# Designing a minibinder against a Salmonella LuxR-type regulator

The target is a LuxR C-terminal-related transcriptional regulator from Salmonella enterica, or possibly one domain of it.

Target sequence: MVKKTDEYKMLSFECLHFEFNTDCGLSESELCVVQLLLKGYTQKQIAAMRLRSVKTISAQKINAFIKLGVRSDITLLSVLLLKNMVKISVCP

Starting binder, 67 residues: PPSILYRIAKHVYEALEEIKKSKSSEETKRSAVEAGIAIAKALKKRGEDKELAEKLLKAAEEILEQL

Predicted structure:
């Protein structure tokens, strides 16, 4: 049971650890798209990385943004912080 | 182009300045402060933009003074 739950709610890169607390019902796929957007990837890059159409990635992003209350890529991280939906720490 | 760390640091700094002006909960403010300190440490460790790291620490300190 350990590590079977909520591992997809964690992201580590650039010596930072992100823990996402999104009670709004984001799917695993939607959160993955959000995490890749935070890393600076474009929707085209995300589509190639996930082996999905750009149309699919766009829909997943739109659904995620609605659930998060986010209006743009530029404000994504700021909104997550303001709503206490992400915690950022230094990697252990 | 700026590093991913630098871009994240800029967004966090902007969020801290916004949170400093807001009526956010103590929990939200403490979480934001932790984020700012973590990113400032990461910038310093990588030798990136020392000025942005100091801005993050100053913003975090100012939020802590509200608590």
């Amino acid at each position: 049971m350990v590590k079977k739950t909520d591992e997809y709610k964690m992201l580590s890169f650039e010596c930072l650890h992100f823990e996402f607390n999104t009670d709004c019902g984001l799917s695993e796929s939607e959160l993955c798209v959000v995490q890749l957007l935070l890393k600076g990837y474009t929707q085209k890059q995300i589509a190639a990385m996930r082996l999905r159409s750009v149309k699919t990635i766009s829909a997943q992003k739109i659904n995620a943004f609605i659930k998060l209350g986010v209006r743009s890529d530029i404000t994504l991280l700021s909104v997550l912080l303001l709503k206490n939906m992400v915690k950022i720490s230094v990697c252990p | 182009p700026p590093s991913i760390l630098y871009r994240i640091a800029k967004h966090v700094y902007e969020a801290l300045e916004e949170i400093k002006k807001s009526k956010s909960s103590e929990e939200t403010k403490r979480s934001a402060v932790e984020a700012g300190i973590a990113i400032a440490k990461a910038l310093k460790k990588r030798g990136e933009d020392k000025e942005l790291a100091e801005k993050l620490l100053k913003a975090a300190e100012e939020i802590l003074e509200q608590l």

The site on the target combines helical residues (L38, K39 and much of D73 to L82), strand residues (F13, L16, F18 and V86 to V90) and loop residues (E14, C15, G40 and N84). The binder meets it with helices 1 and 2.

All structures and outcomes here are computed rather than measured, with each effect inferred by comparing predicted interfaces. Every step mutates the incumbent, the best binder so far, and is judged against it.

## Step 1

Q: Would A38->V with K41->L be considered an affinity-maturing change?

A: No, it sharply erodes predicted affinity. On helix 2 of the incumbent, A38 rests against target S89 and K41 against target V90. The variant cannot be placed reliably on the target. A branched valine may be too bulky at position 38, but either mutation could be responsible.

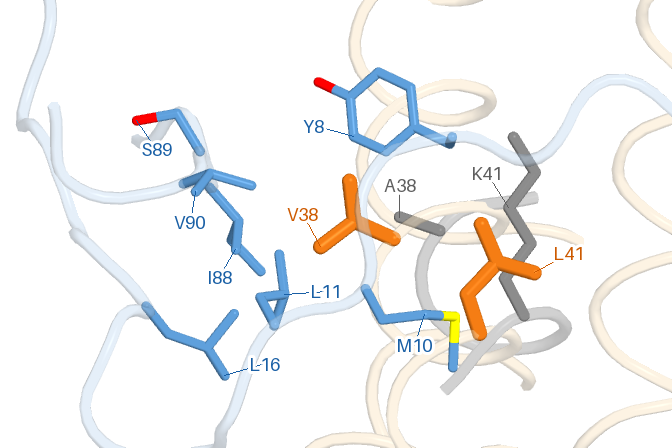
A38->V and K41->L near target I88, S89 and V90, with old side chains gray, new ones orange and target residues blue. Throughout, dashed lines are the polar contacts of just the one model drawn; the text goes by what most predictions agree on, which may be fewer bonds.

## Step 2

Q: If E18->R and I19->Y went into the binder, would the complex be more or less stable?

A: Less stable, by prediction. Both original residues lie on helix 1 and lean on target L82. The mutations reverse a charge and add a large ring beside that leucine, but the resulting binding mode is too uncertain to show which matters.

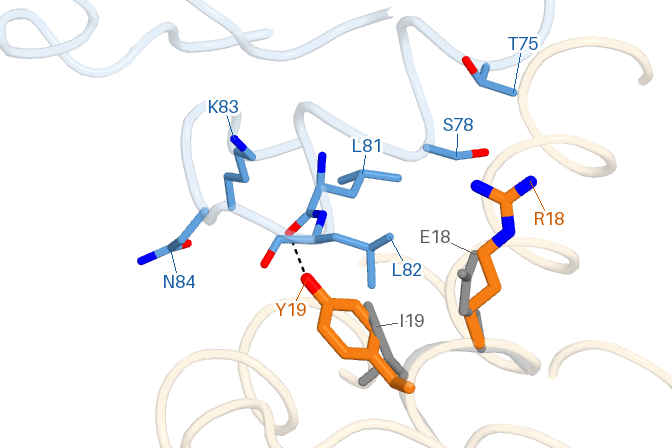
E18->R and I19->Y near target S78, L81 and L82.

## Step 3

Q: Consider I39->V. Does it raise, lower or preserve binding to the target?

A: It raises predicted binding greatly, and this variant becomes the incumbent. On helix 2, valine keeps isoleucine's hydrophobic contact with target L16, while binder L5 gains a contact with target E14. Trimming a carbon may let the binder settle more comfortably, although such modest contact changes do not fully explain the size of the gain.

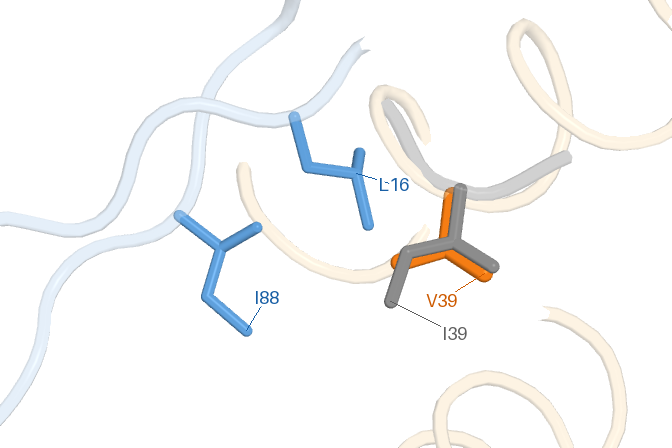
I39->V beside target L16 and I88.

## Step 4

Q: Does the variant with H11->Y and E18->D weaken or strengthen association with the target?

A: It weakens the modelled association. On helix 1, tyrosine keeps histidine's contacts with target I74 and L77, but the backbone hydrogen bond to target S78 disappears. The shorter aspartate hardly reaches target L82, and binder K41 loses target V90. Any of these losses could contribute.

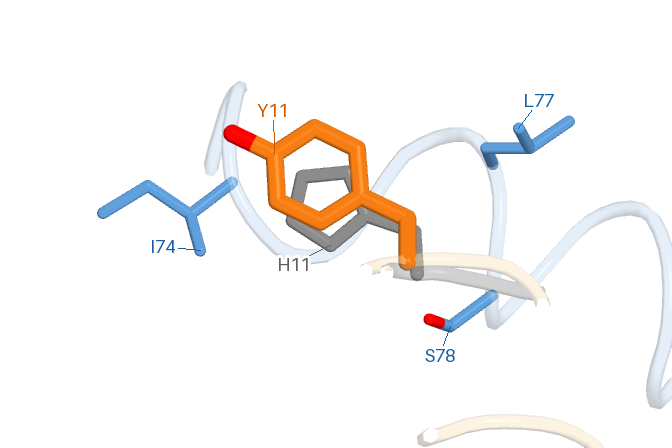
H11->Y beside target I74, L77 and S78.

## Step 5

Q: Would V12->L with K41->E hurt how this binder sticks to the target?

A: Yes, it is predicted to hurt badly. Binder V12 on helix 1 sits against target L81, and binder K41 on helix 2 against target V90. With one enlarged and the other reversed in charge, no dependable bound arrangement emerges, and this step alone cannot separate their effects.

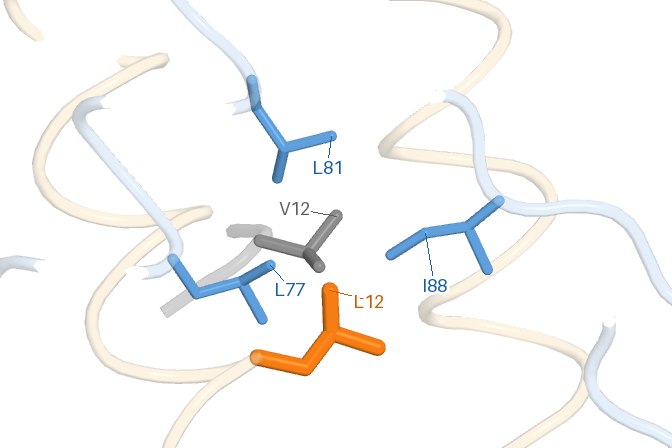
V12->L near target L77, L81 and I88.

## Step 6

Q: Is the variant with V12->L alone worse at binding than the incumbent?

A: Yes, it is predicted to be much worse. Leucine meets target L77 instead of L81, and the binder moves. Its I4, R7 and I8 pick up target Y41, G40 and K39, respectively, while its L5, I8 and A15 lose target E14, L77 and L81. Position 12 seems too cramped for the extra carbon, which could also be enough to account for step 5.

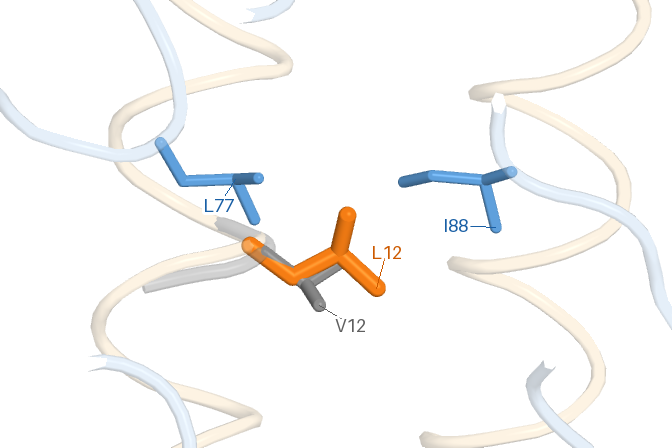
V12->L near target L77 and I88, with the old binder laid onto the new pose.

## Step 7

Q: Would R7->T with T28->A count as affinity maturation?

A: No, computed affinity falls steeply. On helix 1, R7 only brushes target G40, and threonine finds no consistent partner. On helix 2, T28 lies against target L82, which alanine scarcely reaches. Binder K45 gains a contact with target C15. Reduced cover for target L82 may contribute, but the contacts explain so large a loss poorly.

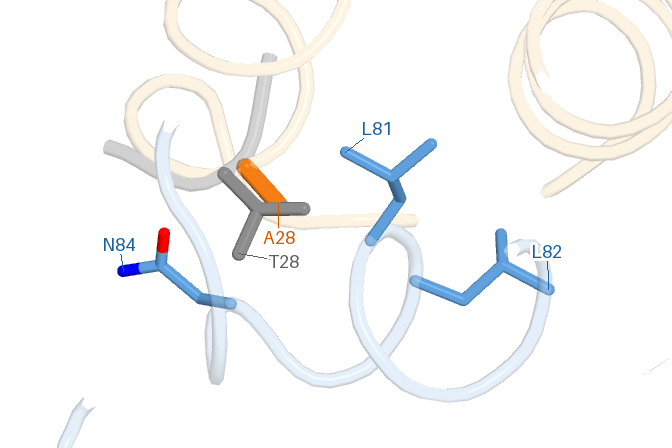
T28->A near target L81, L82 and N84.

## Step 8

Q: With A35->W and V39->G in the binder, would the complex be more or less stable?

A: Much less stable, according to the prediction. These helix 2 positions face the target's strands, with binder A35 on target I88 and binder V39 on target L16. The variant has no trustworthy docked structure. Tryptophan could crowd a close interface, while glycine removes a hydrophobic side chain and tends to destabilize helices.

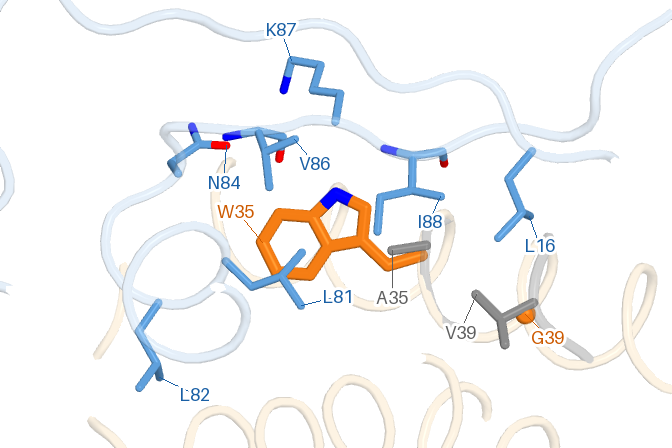
A35->W and V39->G near target L16, V86 and I88, with the variant laid onto the earlier design's pose.

## Step 9

Q: Consider I4->Y with S31->A. Does the pair raise, lower or preserve binding?

A: It lowers predicted binding substantially. Near the start of helix 1, tyrosine keeps target F13 and K39 but trades target E14 for G40, hydrogen bonding to that glycine's backbone. On helix 2, alanine lacks the hydroxyl that S31 offered to target N84, and binder E27 also loses its hydrogen bond there, although binder T28 now touches that asparagine. Binder L5 and I8 lose target E14 and F13, respectively. The missing bonds to target N84 are a plausible cause, but the tyrosine may share the blame.

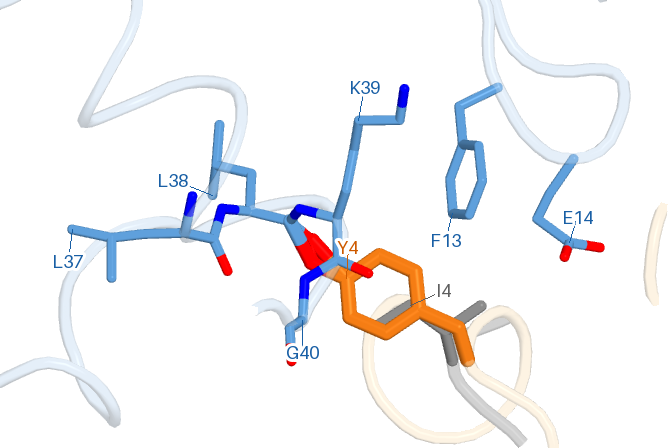
I4->Y among target F13, E14, K39 and G40.

## Step 10

Q: Do I4->M and L5->I together weaken or strengthen the association?

A: They are expected to weaken it. Methionine retains target F13 and K39 but drops target E14, and binder position 5 switches from target E14 to L16. Binder R7 gains a hydrogen bond to the backbone of target K39, which apparently does not make up for the altered packing.

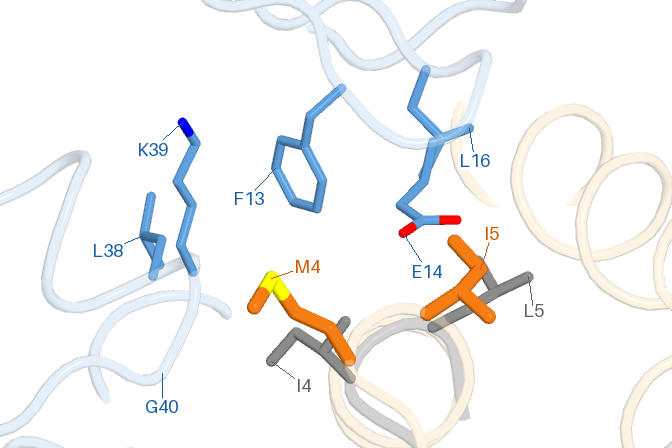
I4->M and L5->I near target F13, E14, L16 and K39.

## Step 11

Q: Would R7->E with V12->Y hurt the binder's hold on the target?

A: Yes, a large loss is predicted. Glutamate gives up arginine's faint touch on target G40. Tyrosine leaves target L81 for F13, L16 and L77, and hydrogen bonds to the backbone of target L38. The binder shifts, making new contacts such as its H11 with target D73, while its I4, L5 and I8 lose target K39, E14 and L77, respectively. As with leucine, bulk at position 12 probably displaces helix 1, though the charge reversal may also matter.

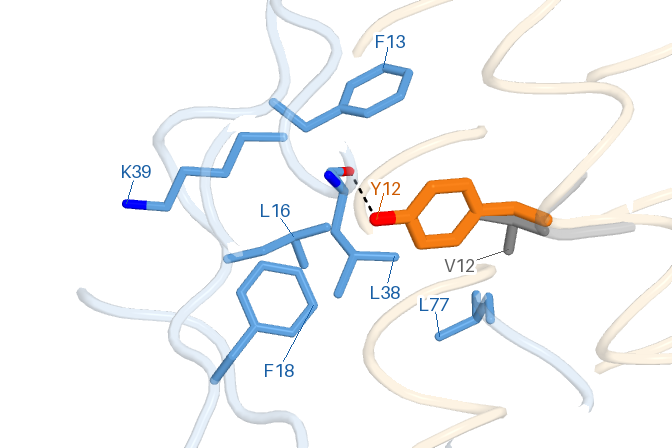
V12->Y among target F13, L16, L38 and L77, with the old binder laid onto the new pose.

## Step 12

Q: Is the variant with I4->T and L5->P a worse binder than the incumbent?

A: Yes, its computed binding is far worse. Binder I4 nestles against target F13, E14 and K39, whereas the smaller, polar threonine holds no lasting contact. Proline keeps position 5's contact with target E14. Lost hydrophobic packing is a likely cause, and proline might also disturb the start of helix 1.

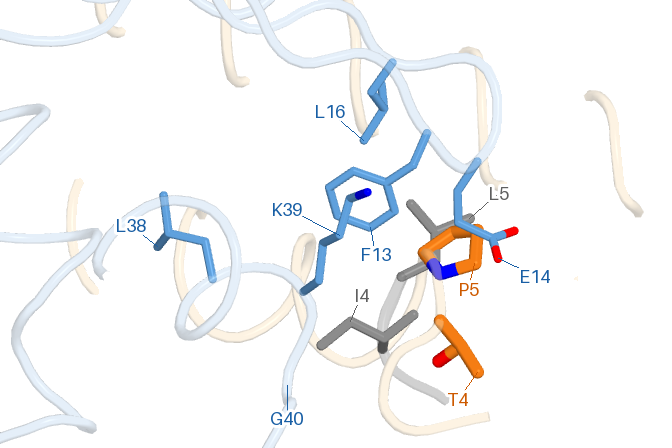
I4->T and L5->P near target F13, E14 and K39.

## Step 13

Q: Would R7->L with K45->E mature the binder's affinity?

A: No, predicted affinity stays about flat, and the incumbent remains. Binder R7 and K45 merely graze target G40 and C15, respectively, and neither replacement makes a persistent contact. There was apparently little to lose at these peripheral positions.

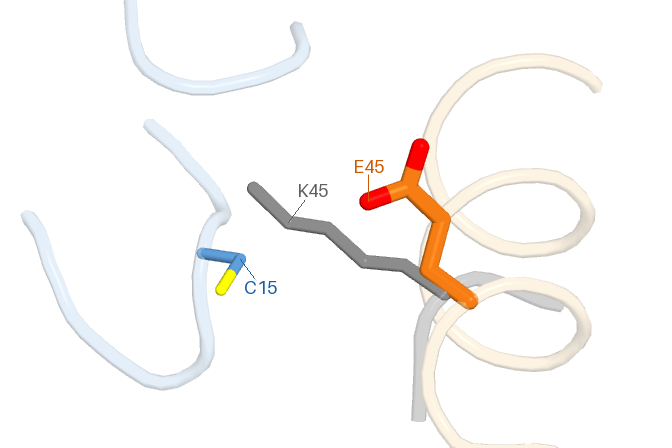
K45->E near target C15.

## Step 14

Q: If I4->F and H11->Q went into the binder, would the complex be more or less stable?

A: More stable in the prediction, so both mutations join I39->V in the incumbent. Phenylalanine keeps target F13, E14 and K39 and also reaches target F18, a suitable partner for an aromatic ring. Glutamine gives up target I74 but retains the contact with target L77 and the backbone hydrogen bond to target S78. Its flexible amide adds hydrogen bonds to the target backbone at L76, L77 and S78.

Elsewhere, binder R7 bonds to the backbone of target K39, while binder L5, I8 and A42 lose target E14, F13 and L16, respectively. Either mutation, or both, could supply the gain.

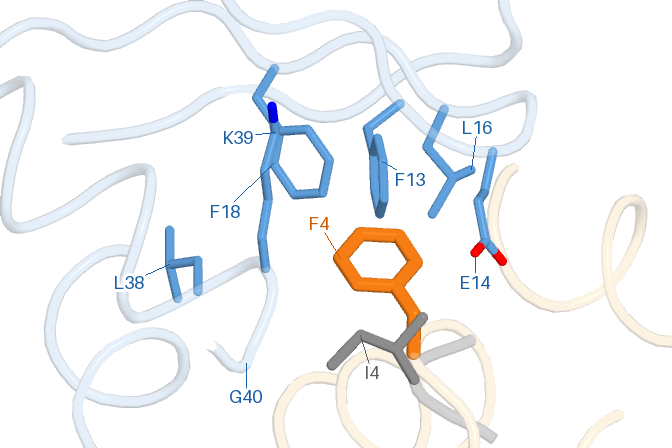
I4->F among target F13, E14, F18 and K39.

## Step 15

Q: Consider A42->V with R46->K. Does the pair raise, lower or preserve binding?

A: It raises modelled binding, and both mutations are carried forward. On helix 2, A42 only skims target L16, whereas valine fits against target C15, L16 and V90. Lysine preserves arginine's salt bridge to target E14. Filling a hydrophobic gap is an appealing explanation, but neither mutation is tested alone.

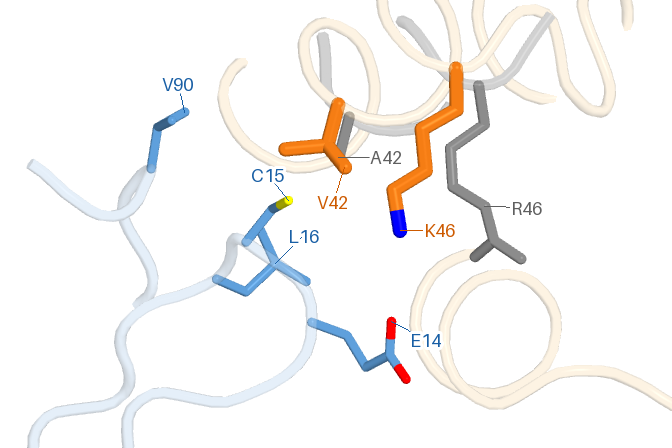
A42->V and R46->K near target E14, C15, L16 and V90.

## Step 16

Q: Do the binder mutations E14->N and V42->I weaken or strengthen the association?

A: They are predicted to do neither, so the incumbent stays. The binder's own E14, on helix 1, makes only glancing contact with target S78, as does asparagine. Isoleucine meets target C15, L16 and V90 just as valine does. Binder Q11 gains target I74, while binder L5 loses target L16. Position 42 seems to have room for either branched residue.

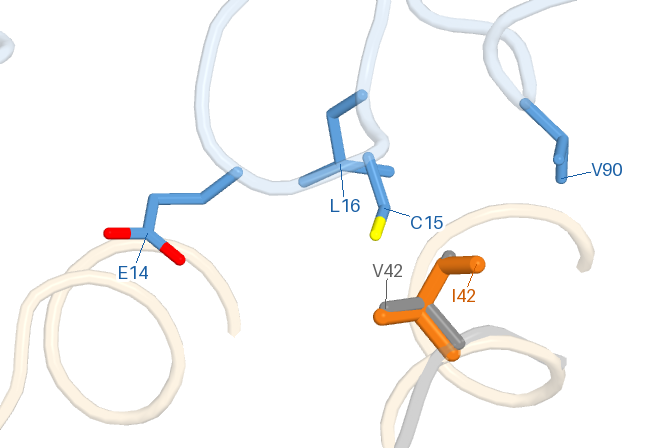
V42->I near target C15, L16 and V90.

## Step 17

Q: Would V12->A hurt how this binder sticks to the target?

A: No, little effect is predicted, and the incumbent keeps valine. Alanine nearly loses touch with target L81, but binder F4, Q11 and A38 gain target L38, T75 and I88, respectively, which may compensate. Taken with steps 6 and 11, this suggests that position 12 tolerates shrinking much better than growing.

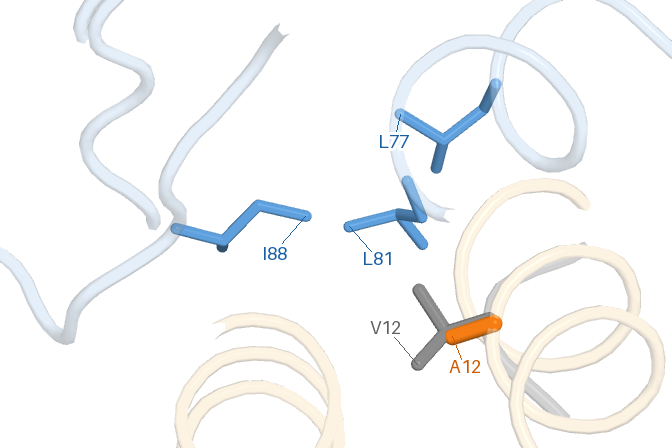
V12->A near target L77, L81 and I88.

## What this target wants from a binder

The best design carries I4->F, H11->Q, I39->V, A42->V and R46->K. It is predicted to bind far better than the start, and its interface is modelled with confidence.

Final sequence: PPSFLYRIAKQVYEALEEIKKSKSSEETKRSAVEAGIAVAKVLKKKGEDKELAEKLLKAAEEILEQL

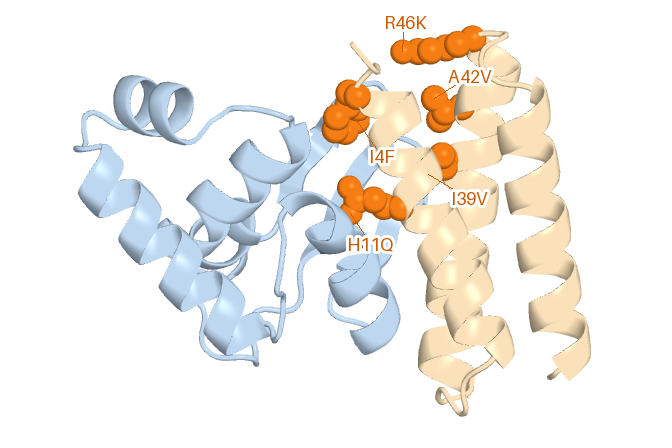
The whole final complex, with the target pale blue, the binder pale orange and side chains that differ from the start as orange spheres.

On binder helix 1, the predictions favor phenylalanine at position 4, against target F13 and F18, paired with glutamine at 11, bonding to the target backbone from L76 to S78. They favor a small residue, valine or alanine, at 12 beside target L81, and keeping binder E18 and I19 against target L82.

On helix 2, they favor valine over isoleucine at 39 against target L16, the only gain traced to a single mutation. They also favor valine or isoleucine at 42, against target C15, L16 and V90, together with lysine at 46 opposite target E14. The best design retains a hydrogen-bonding serine at 31 and threonine at 28 by target N84, and small alanines at 35 and 38 over target I88 and S89.

The clearest thing to avoid is extra bulk at binder position 12. With less certainty, because the mutations come in pairs, the predictions also disfavor larger residues at 35 and 38, glycine at 39, alanine at 28 or 31, and threonine at 4 with proline at 5.